# Mutations in a minibinder against a Eubacteriales recombinase domain

The target is the resolvase/invertase-type recombinase catalytic domain-containing protein from Eubacteriales.

Target sequence: MVVSGRINRVGFYARMNYTRRNYSQYLPIAEELLNKRFGEKNWDMKVFYEIASGVNPGREQFIRLKAEIESGKIDTVATIKATTIARDWQQFVGFMELCEKHSVPVICVDDSEDAQGQYDVIRQFRQEYFGEGGRA

Starting binder, a 77-residue minibinder: SELLEILIAIESFLKRHRKNLDYVVKKLPEIAKLLRAIEEAAKKEDLSEEDKDEIWNSAVKLMRIMLELKEEYEKQQ

In silico complex, binder last:
């Protein structure tokens, strides 16, 4: 989506299973991607970082990020890779559906595992093989 | 349970299209490779985050193959 020169409000979501190296190694890469996409002075980042299991639906920062997306405070989500969002497909699909509903693109710092592409495949697979009679 | 959905889809496709499996046979090496990757990761007593990612990504690749199989079958109708 082409931004009309407004400041893009980026929510950067990072999740680790336990403390080792933190998300800071991804920040320069994320900033470069955002500079290329929006321009150096046309975005602002809020970090949503937590140590939590990717299957835990009660992850505090994940819930906060979703609430801010729902209230219109986030224009773009950035994250490390698709599995950073969730290690549960229902939670992943639900999050991507929320972003889609609010016209919030999701970009991944690790481009080998495009979250949008995976969402499209999972959604189409469930529709084609488990359509109206399948699971939500 | 996500892997179960893929396995159910594979079984259903094979049962539905028993008469013409030529395209499935062509895709079998890639399917076998992906299933082996999932099996090797799943055998470990302690799954690393990389192992979990391997399982997830292999499952998505299998879903893509299943979509391709359905597409190809429909072209032959």
């Amino acid at each position: 989506m082409v931004v009309s020169g407004r400041i893009n409000r980026v929510g950067f979501y990072a999740r680790m299973n336990y403390t080792r190296r933190n998300y800071s190694q991804y920040l320069p890469i994320a900033e470069e991607l955002l500079n290329k996409r929006f321009g150096e002075k046309n975005w602002d980042m809020k970090v949503f970082y937590e140590i939590a299991s990717g299957v835990n639906p009660g992850r505090e920062q994940f819930i906060r990020l979703k609430a801010e997306i729902e209230s219109g405070k986030i224009d773009t989500v950035a994250t490390i890779k698709a599995t950073t969002i969730a290690r549960d497909w229902q939670q992943f699909v639900g999050f991507m559906e929320l972003c889609e509903k609010h016209s919030v693109p999701v970009i991944c710092v690790d481009d080998s595992e495009d979250a949008q592409g995976q969402y499209d495949v999972i959604r189409q697979f469930r529709q084609e093989y488990f359509g109206e009679g399948g699971r939500a | 349970s996500e892997l179960l959905e893929i396995l159910i889809a594979i079984e259903s496709f094979l049962k539905r299209h028993r008469k013409n499996l030529d395209y499935v046979v062509k895709k079998l090496p890639e399917i076998a490779k992906l299933l082996r990757a999932i099996e090797e990761a799943a055998k470990k007593e302690d799954l690393s985050e990389e192992d979990k990612d391997e399982i997830w990504n292999s499952a998505v690749k299998l879903m893509r193959i299943m979509l391709e199989l359905k597409e190809e079958y429909e072209k032959q109708q």

All structures and binding outcomes here are computed predictions, not measurements.

## 1. K52Q and E71K

The K52Q, E71K mutant seems to have higher predicted affinity than the starting binder. In binder helix 3, Q52 packs against target R87 as the lysine did, but without placing a positive charge beside it. Position 71 has no lasting target contact as either residue, and binder E49 loses its salt bridge to R87. Relief of charge repulsion is a plausible cause, though neither mutation is tested alone. Both carry forward into the current lead.

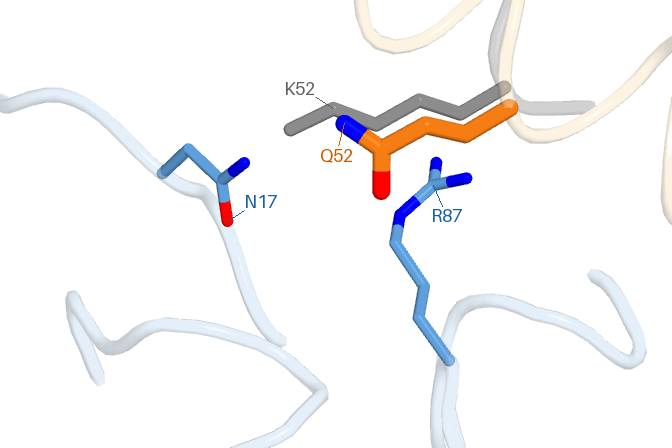
K52Q beside target N17 and R87, with the old side chain in gray, the new one in orange and target residues in blue. These views use one predicted model apiece and draw its polar contacts as dashes; the discussion ignores those that don't recur across predictions.

## 2. E5R and L67A

E5R with L67A versus the current lead: much weaker predicted binding. In binder helix 1, R5 keeps the packing on target F130 but gives up the glutamate's salt bridge to target R126. In helix 3, L67 lies against target V121, Q124, F125 and E128, whereas alanine holds none of them steadily. This mutant alone cannot apportion the loss, and the lead stands.

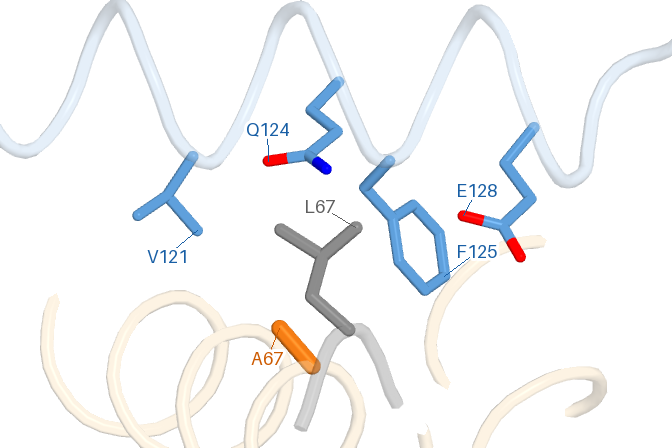
L67A with target V121, Q124, F125 and E128.

## 3. E49D

Should E49D be made, predicted recognition of the target stays about the same. The shorter acid in helix 3 still hydrogen-bonds to target N17, but loses its packing on that loop residue and its contacts with target R87. Those interactions appear dispensable. The lead keeps E49.

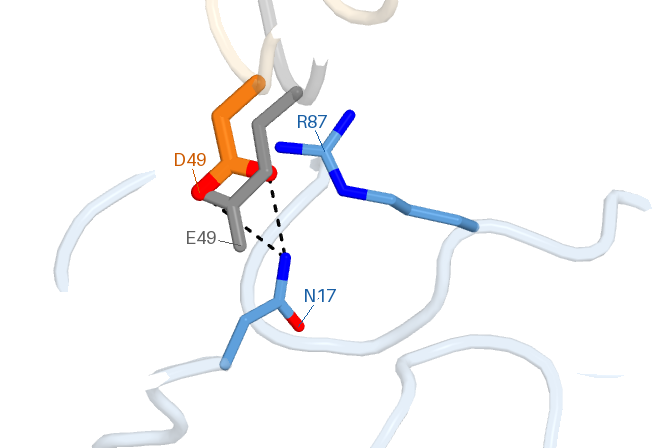
E49D near target N17 and R87.

## 4. L67A

L67A alone is expected to lower affinity for the target. Alanine retains only target Q124 and no longer reaches V121, F125 or E128. Binder K70 gains a hydrogen bond to the E128 backbone, apparently too little compensation. A methyl group probably leaves this partly hydrophobic helix face too bare, so L67 stays.

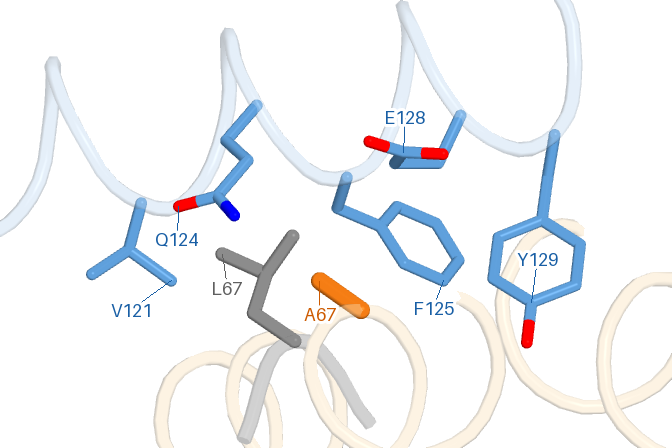
L67A against target V121, Q124, F125, E128 and Y129.

## 5. E5R

Consider E5R alone, which is predicted to help binding. Arginine still packs on target F130 and trades the salt bridge to R126 for one to target E132. Binder E2 takes over the pairing with R126, so the likely benefit is that both target charges now have partners. E5R joins the current lead. Its gain points to L67A as the liability in mutant 2, although that pair fares worse than the single mutants would suggest.

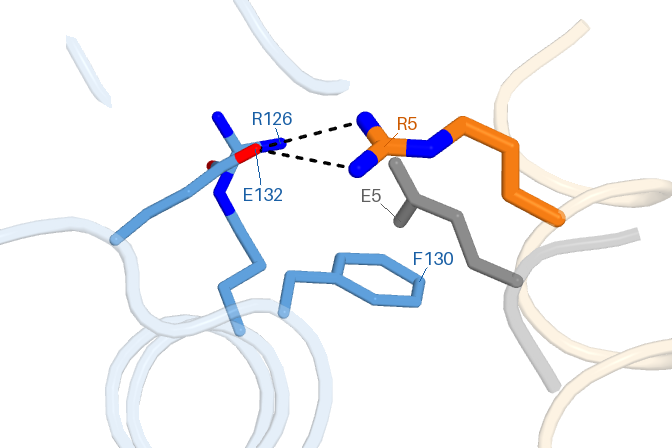
E5R among target R126, F130 and E132.

## 6. I10T

The I10T mutant's predicted affinity appears to match that of the current lead. Neither side chain at this helix 1 position makes sustained contact with the target, which may be why a more polar residue is tolerated. I10T is not kept.

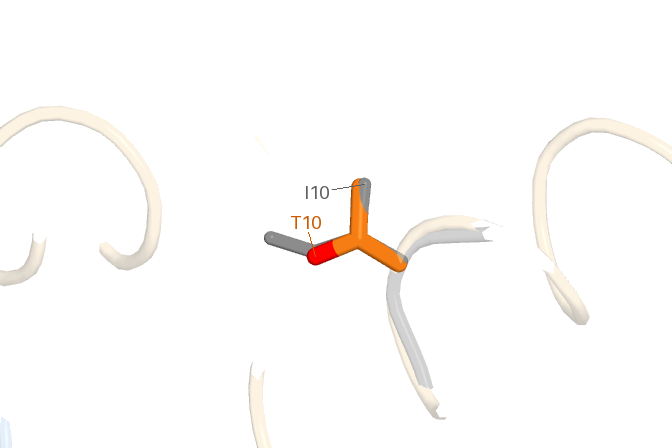
I10T, with no target residue close enough to be drawn.

## 7. R5M and Q52D

R5M with Q52D versus the current lead: roughly equivalent in the prediction. Methionine preserves the packing on target F130 but cannot form a salt bridge to E132. D52 only grazes target R87, despite their opposite charges. Binder I8 and A9 regain packing on F130, which may offset the losses. The mutations could also mask each other, and neither is adopted.

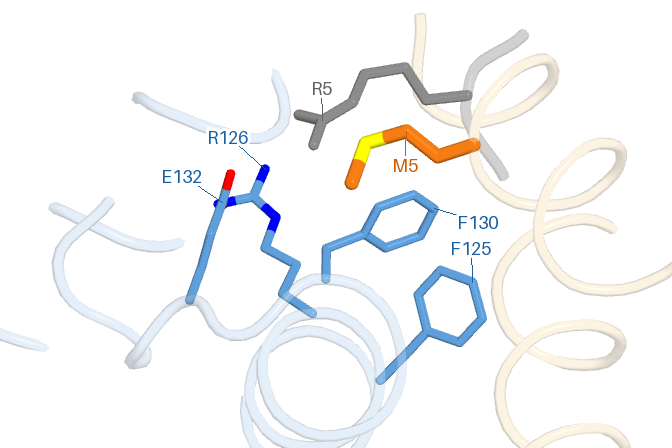
R5M with target F125, R126, F130 and E132.

## 8. D53N

With D53N, modelled recognition of the target continues essentially unaltered. In helix 3, D53 forms salt bridges to target K81 and R87 and a hydrogen bond to T83. Asparagine gives up the salt bridges but hydrogen-bonds to T83 and R87, suggesting that a neutral polar group can serve this basic patch. The lead retains D53.

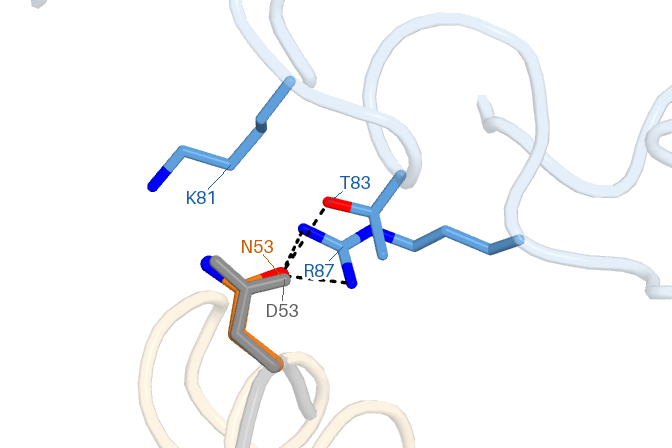
D53N facing target K81, T83 and R87.

## 9. A9H and D53F

A9H and D53F together are expected to lower affinity. Binder H9 adds target F130 to the alanine's packing on Y129. F53 rests on target T83 and E113, but loses the aspartate's salt bridges and hydrogen bond, while binder Q52 comes away from target R87. Since asparagine is tolerated at 53, losing polar bonding altogether is a reasonable suspect, though A9H may contribute. Both are dropped.

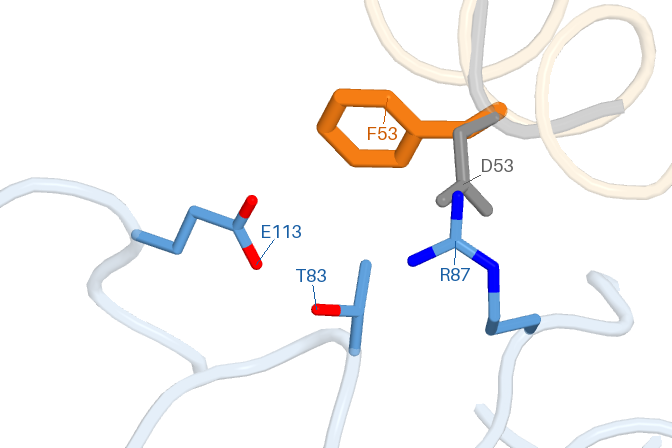
D53F near target T83, R87 and E113, with the old binder laid onto the new pose.

## 10. A59S and M63F

Consider A59S with M63F, a pair predicted to hurt binding badly. Both sit in helix 3 and keep their partners: S59 packs on target W89, and F63 on W89, I122 and F125. Elsewhere, binder I6 loses target F125 and F130, and binder E2 loses R126. The local contacts do not explain so large a drop, though a rigid ring may fit less well than flexible methionine. The lead is unchanged.

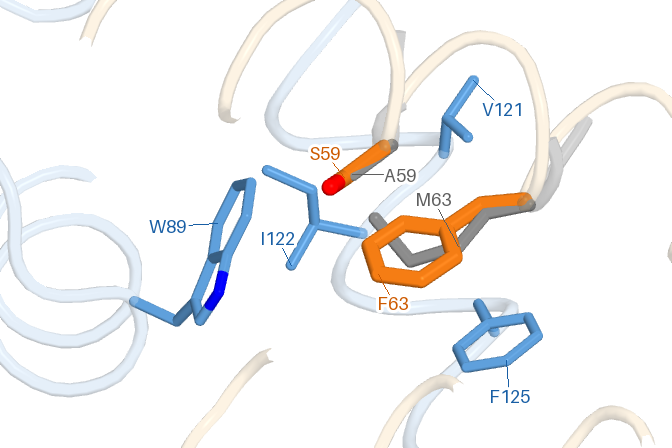
M63F and A59S with target W89, V121, I122 and F125.

## 11. A59S

The A59S mutant seems to have about the same predicted affinity as the current lead. Serine is small enough to sit against target W89 as alanine does. This implicates M63F, alone or in combination, in the previous loss. A59S is not carried forward.

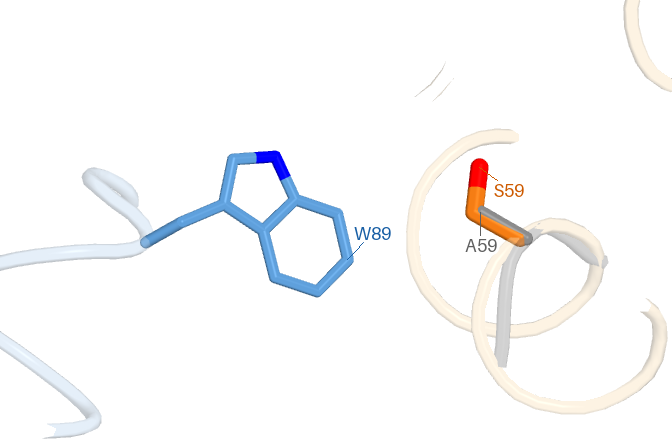
A59S against target W89.

## 12. Q52A

Q52A versus the current lead: stronger predicted binding. Alanine still packs on target R87, but the binder shifts its pose. Helix 2 engages, with L28 on target Y129 and A32 on F125 and Y129. Helix 1 gives way, as E2, R5 and I6 lose target R126, F130 and F125, respectively. The smaller side chain may permit this repositioning, and the gain probably comes from the new pose. Q52A enters the current lead.

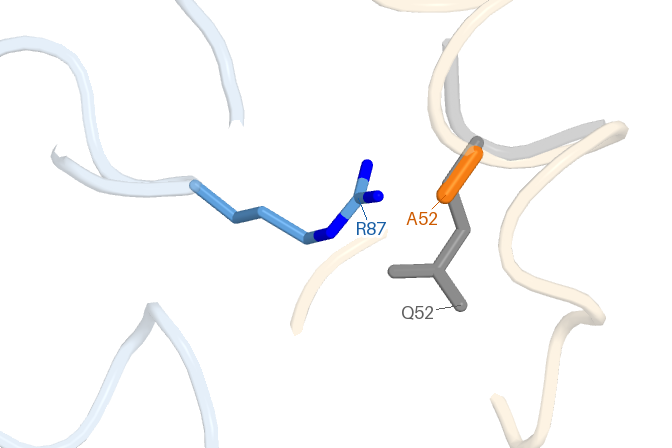
Q52A beside target R87.

## 13. E49H and W56Y

Should E49H and W56Y be made, predicted recognition deteriorates sharply. H49 broadens its contacts, hydrogen-bonding to target N17, Y18 and R87. In helix 3, W56 packs on target T83, A86, R87, D88, W89, F92 and I122 and hydrogen-bonds to Q118, but tyrosine keeps only T83 and W89. Binder L28 and A32 also lose their hold on target Y129. An underfilled tryptophan pocket is the likelier cause, although neither mutation is isolated. Both are discarded.

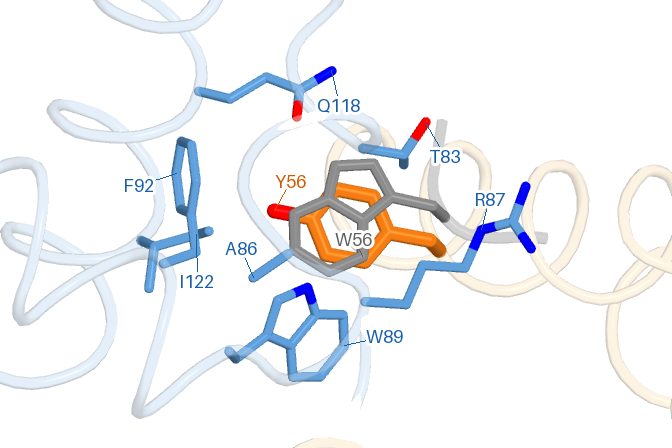
W56Y among target T83, A86, R87, W89, F92, Q118 and I122.

## 14. L67T

L67T is expected to leave affinity about intact. Threonine just brushes target Q124 and loses the leucine's packing on V121 and F125. The contacts do not explain why this is tolerated when alanine was not. In the shifted pose, helix 2 also covers F125, perhaps making position 67 less important. The lead keeps L67.

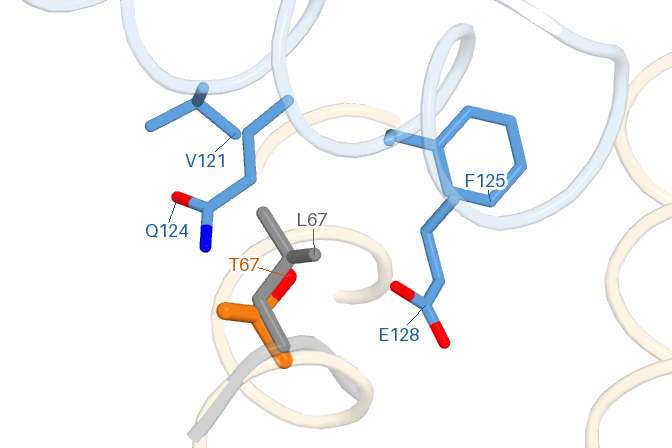
L67T with target V121, Q124, F125 and E128.

## 15. E39N

Consider E39N, which makes little difference to predicted binding. In helix 2, E39 packs on target W89 and hydrogen-bonds to its backbone, but lies near the like-charged target D88. Asparagine removes that repulsion and still packs on and hydrogen-bonds to W89. The charge conflict therefore seems to cost little, and E39 stays.

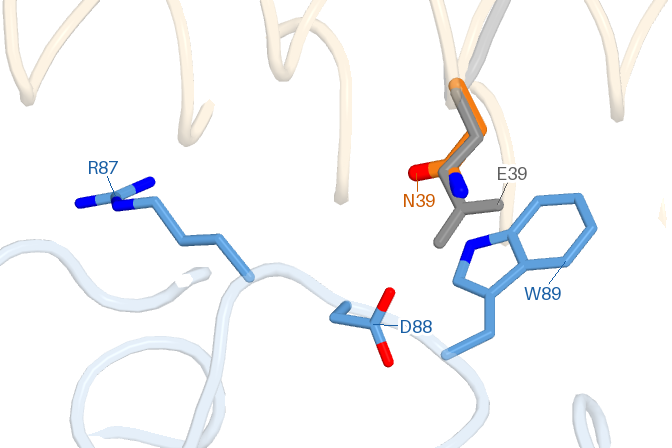
E39N near target R87, D88 and W89.

## 16. P29N

The P29N mutant's modelled affinity appears level with that of the current lead. Both proline and asparagine at this helix 2 position only skim target Y129, so there is probably little to gain or lose. P29N is not retained.

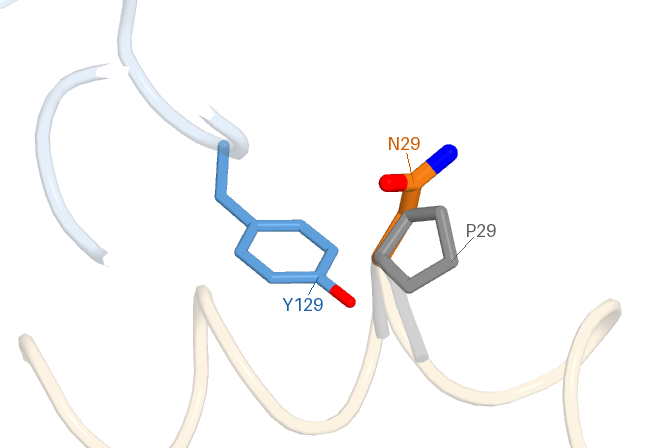
P29N beside target Y129.

## 17. E49D

E49D versus the current lead, now in the shifted pose: again equivalent in the prediction. Aspartate leaves target N17 and forms a salt bridge to R87, while binder D53 loses its own bridge to that arginine. This looks like an exchange of partners with no net benefit, and E49 remains.

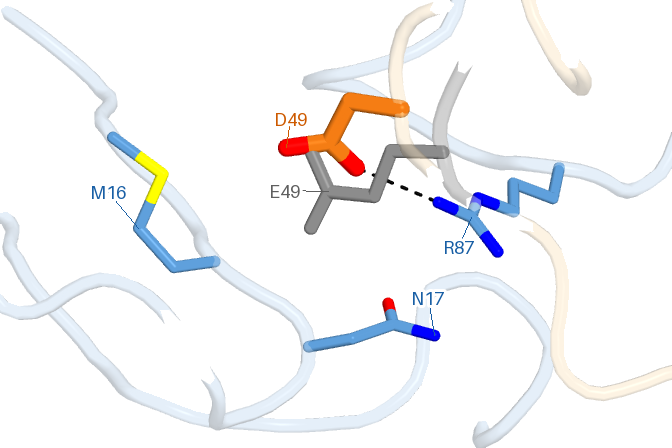
E49D with target M16, N17 and R87.

## The final design

The best design overall is mutant 12, which carries E5R, K52A (by way of glutamine) and E71K. It is predicted to bind far better than the starting binder, with a confidently modelled interface.

Final sequence: SELLRILIAIESFLKRHRKNLDYVVKKLPEIAKLLRAIEEAAKKEDLSEEDADEIWNSAVKLMRIMLELKKEYEKQQ

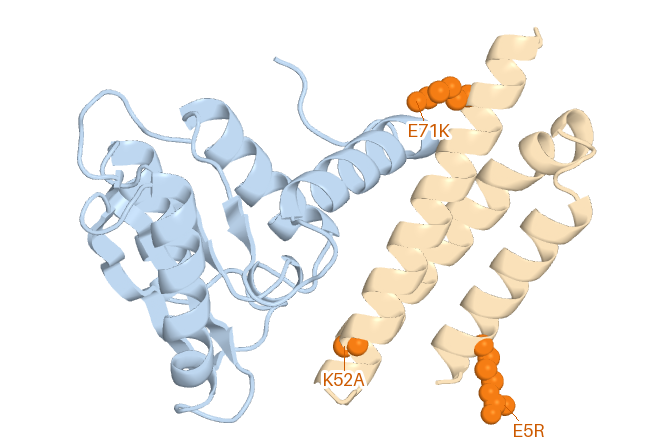
The whole final complex, with the target in pale blue, the binder in pale orange and side chains that differ from the start as orange spheres.

## What this target wants

The predictions favor a hydrophobic core on binder helix 3. W56 fills the pocket around target A86, W89, F92 and I122, while V60, M63, M66 and L67 cover the surface formed by target V121, I122, F125 and Y129. Tryptophan at 56 and methionine at 63 are the safest choices, since tyrosine and phenylalanine there each accompany large predicted losses, though only in double mutants. Alanine at 67 is disfavored, while threonine is tolerated in the final pose.

Near target K81, T83 and R87, the models favor a hydrogen-bonding residue at binder 53, either aspartate or asparagine, and give reason for caution with phenylalanine. Alanine does best at 52, and position 59 accepts alanine or serine.

In the final pose, binder L28, A32 and L35 pack on the target's aromatic F125 and Y129, and binder R36, K43 and K70 pair with target E132, D88 and E128. R5 helps in the earlier pose but loses its packing on target F130 after the shift. The substitutions tried at binder 10, 29 and 39, and aspartate at 49, offer no predicted gain.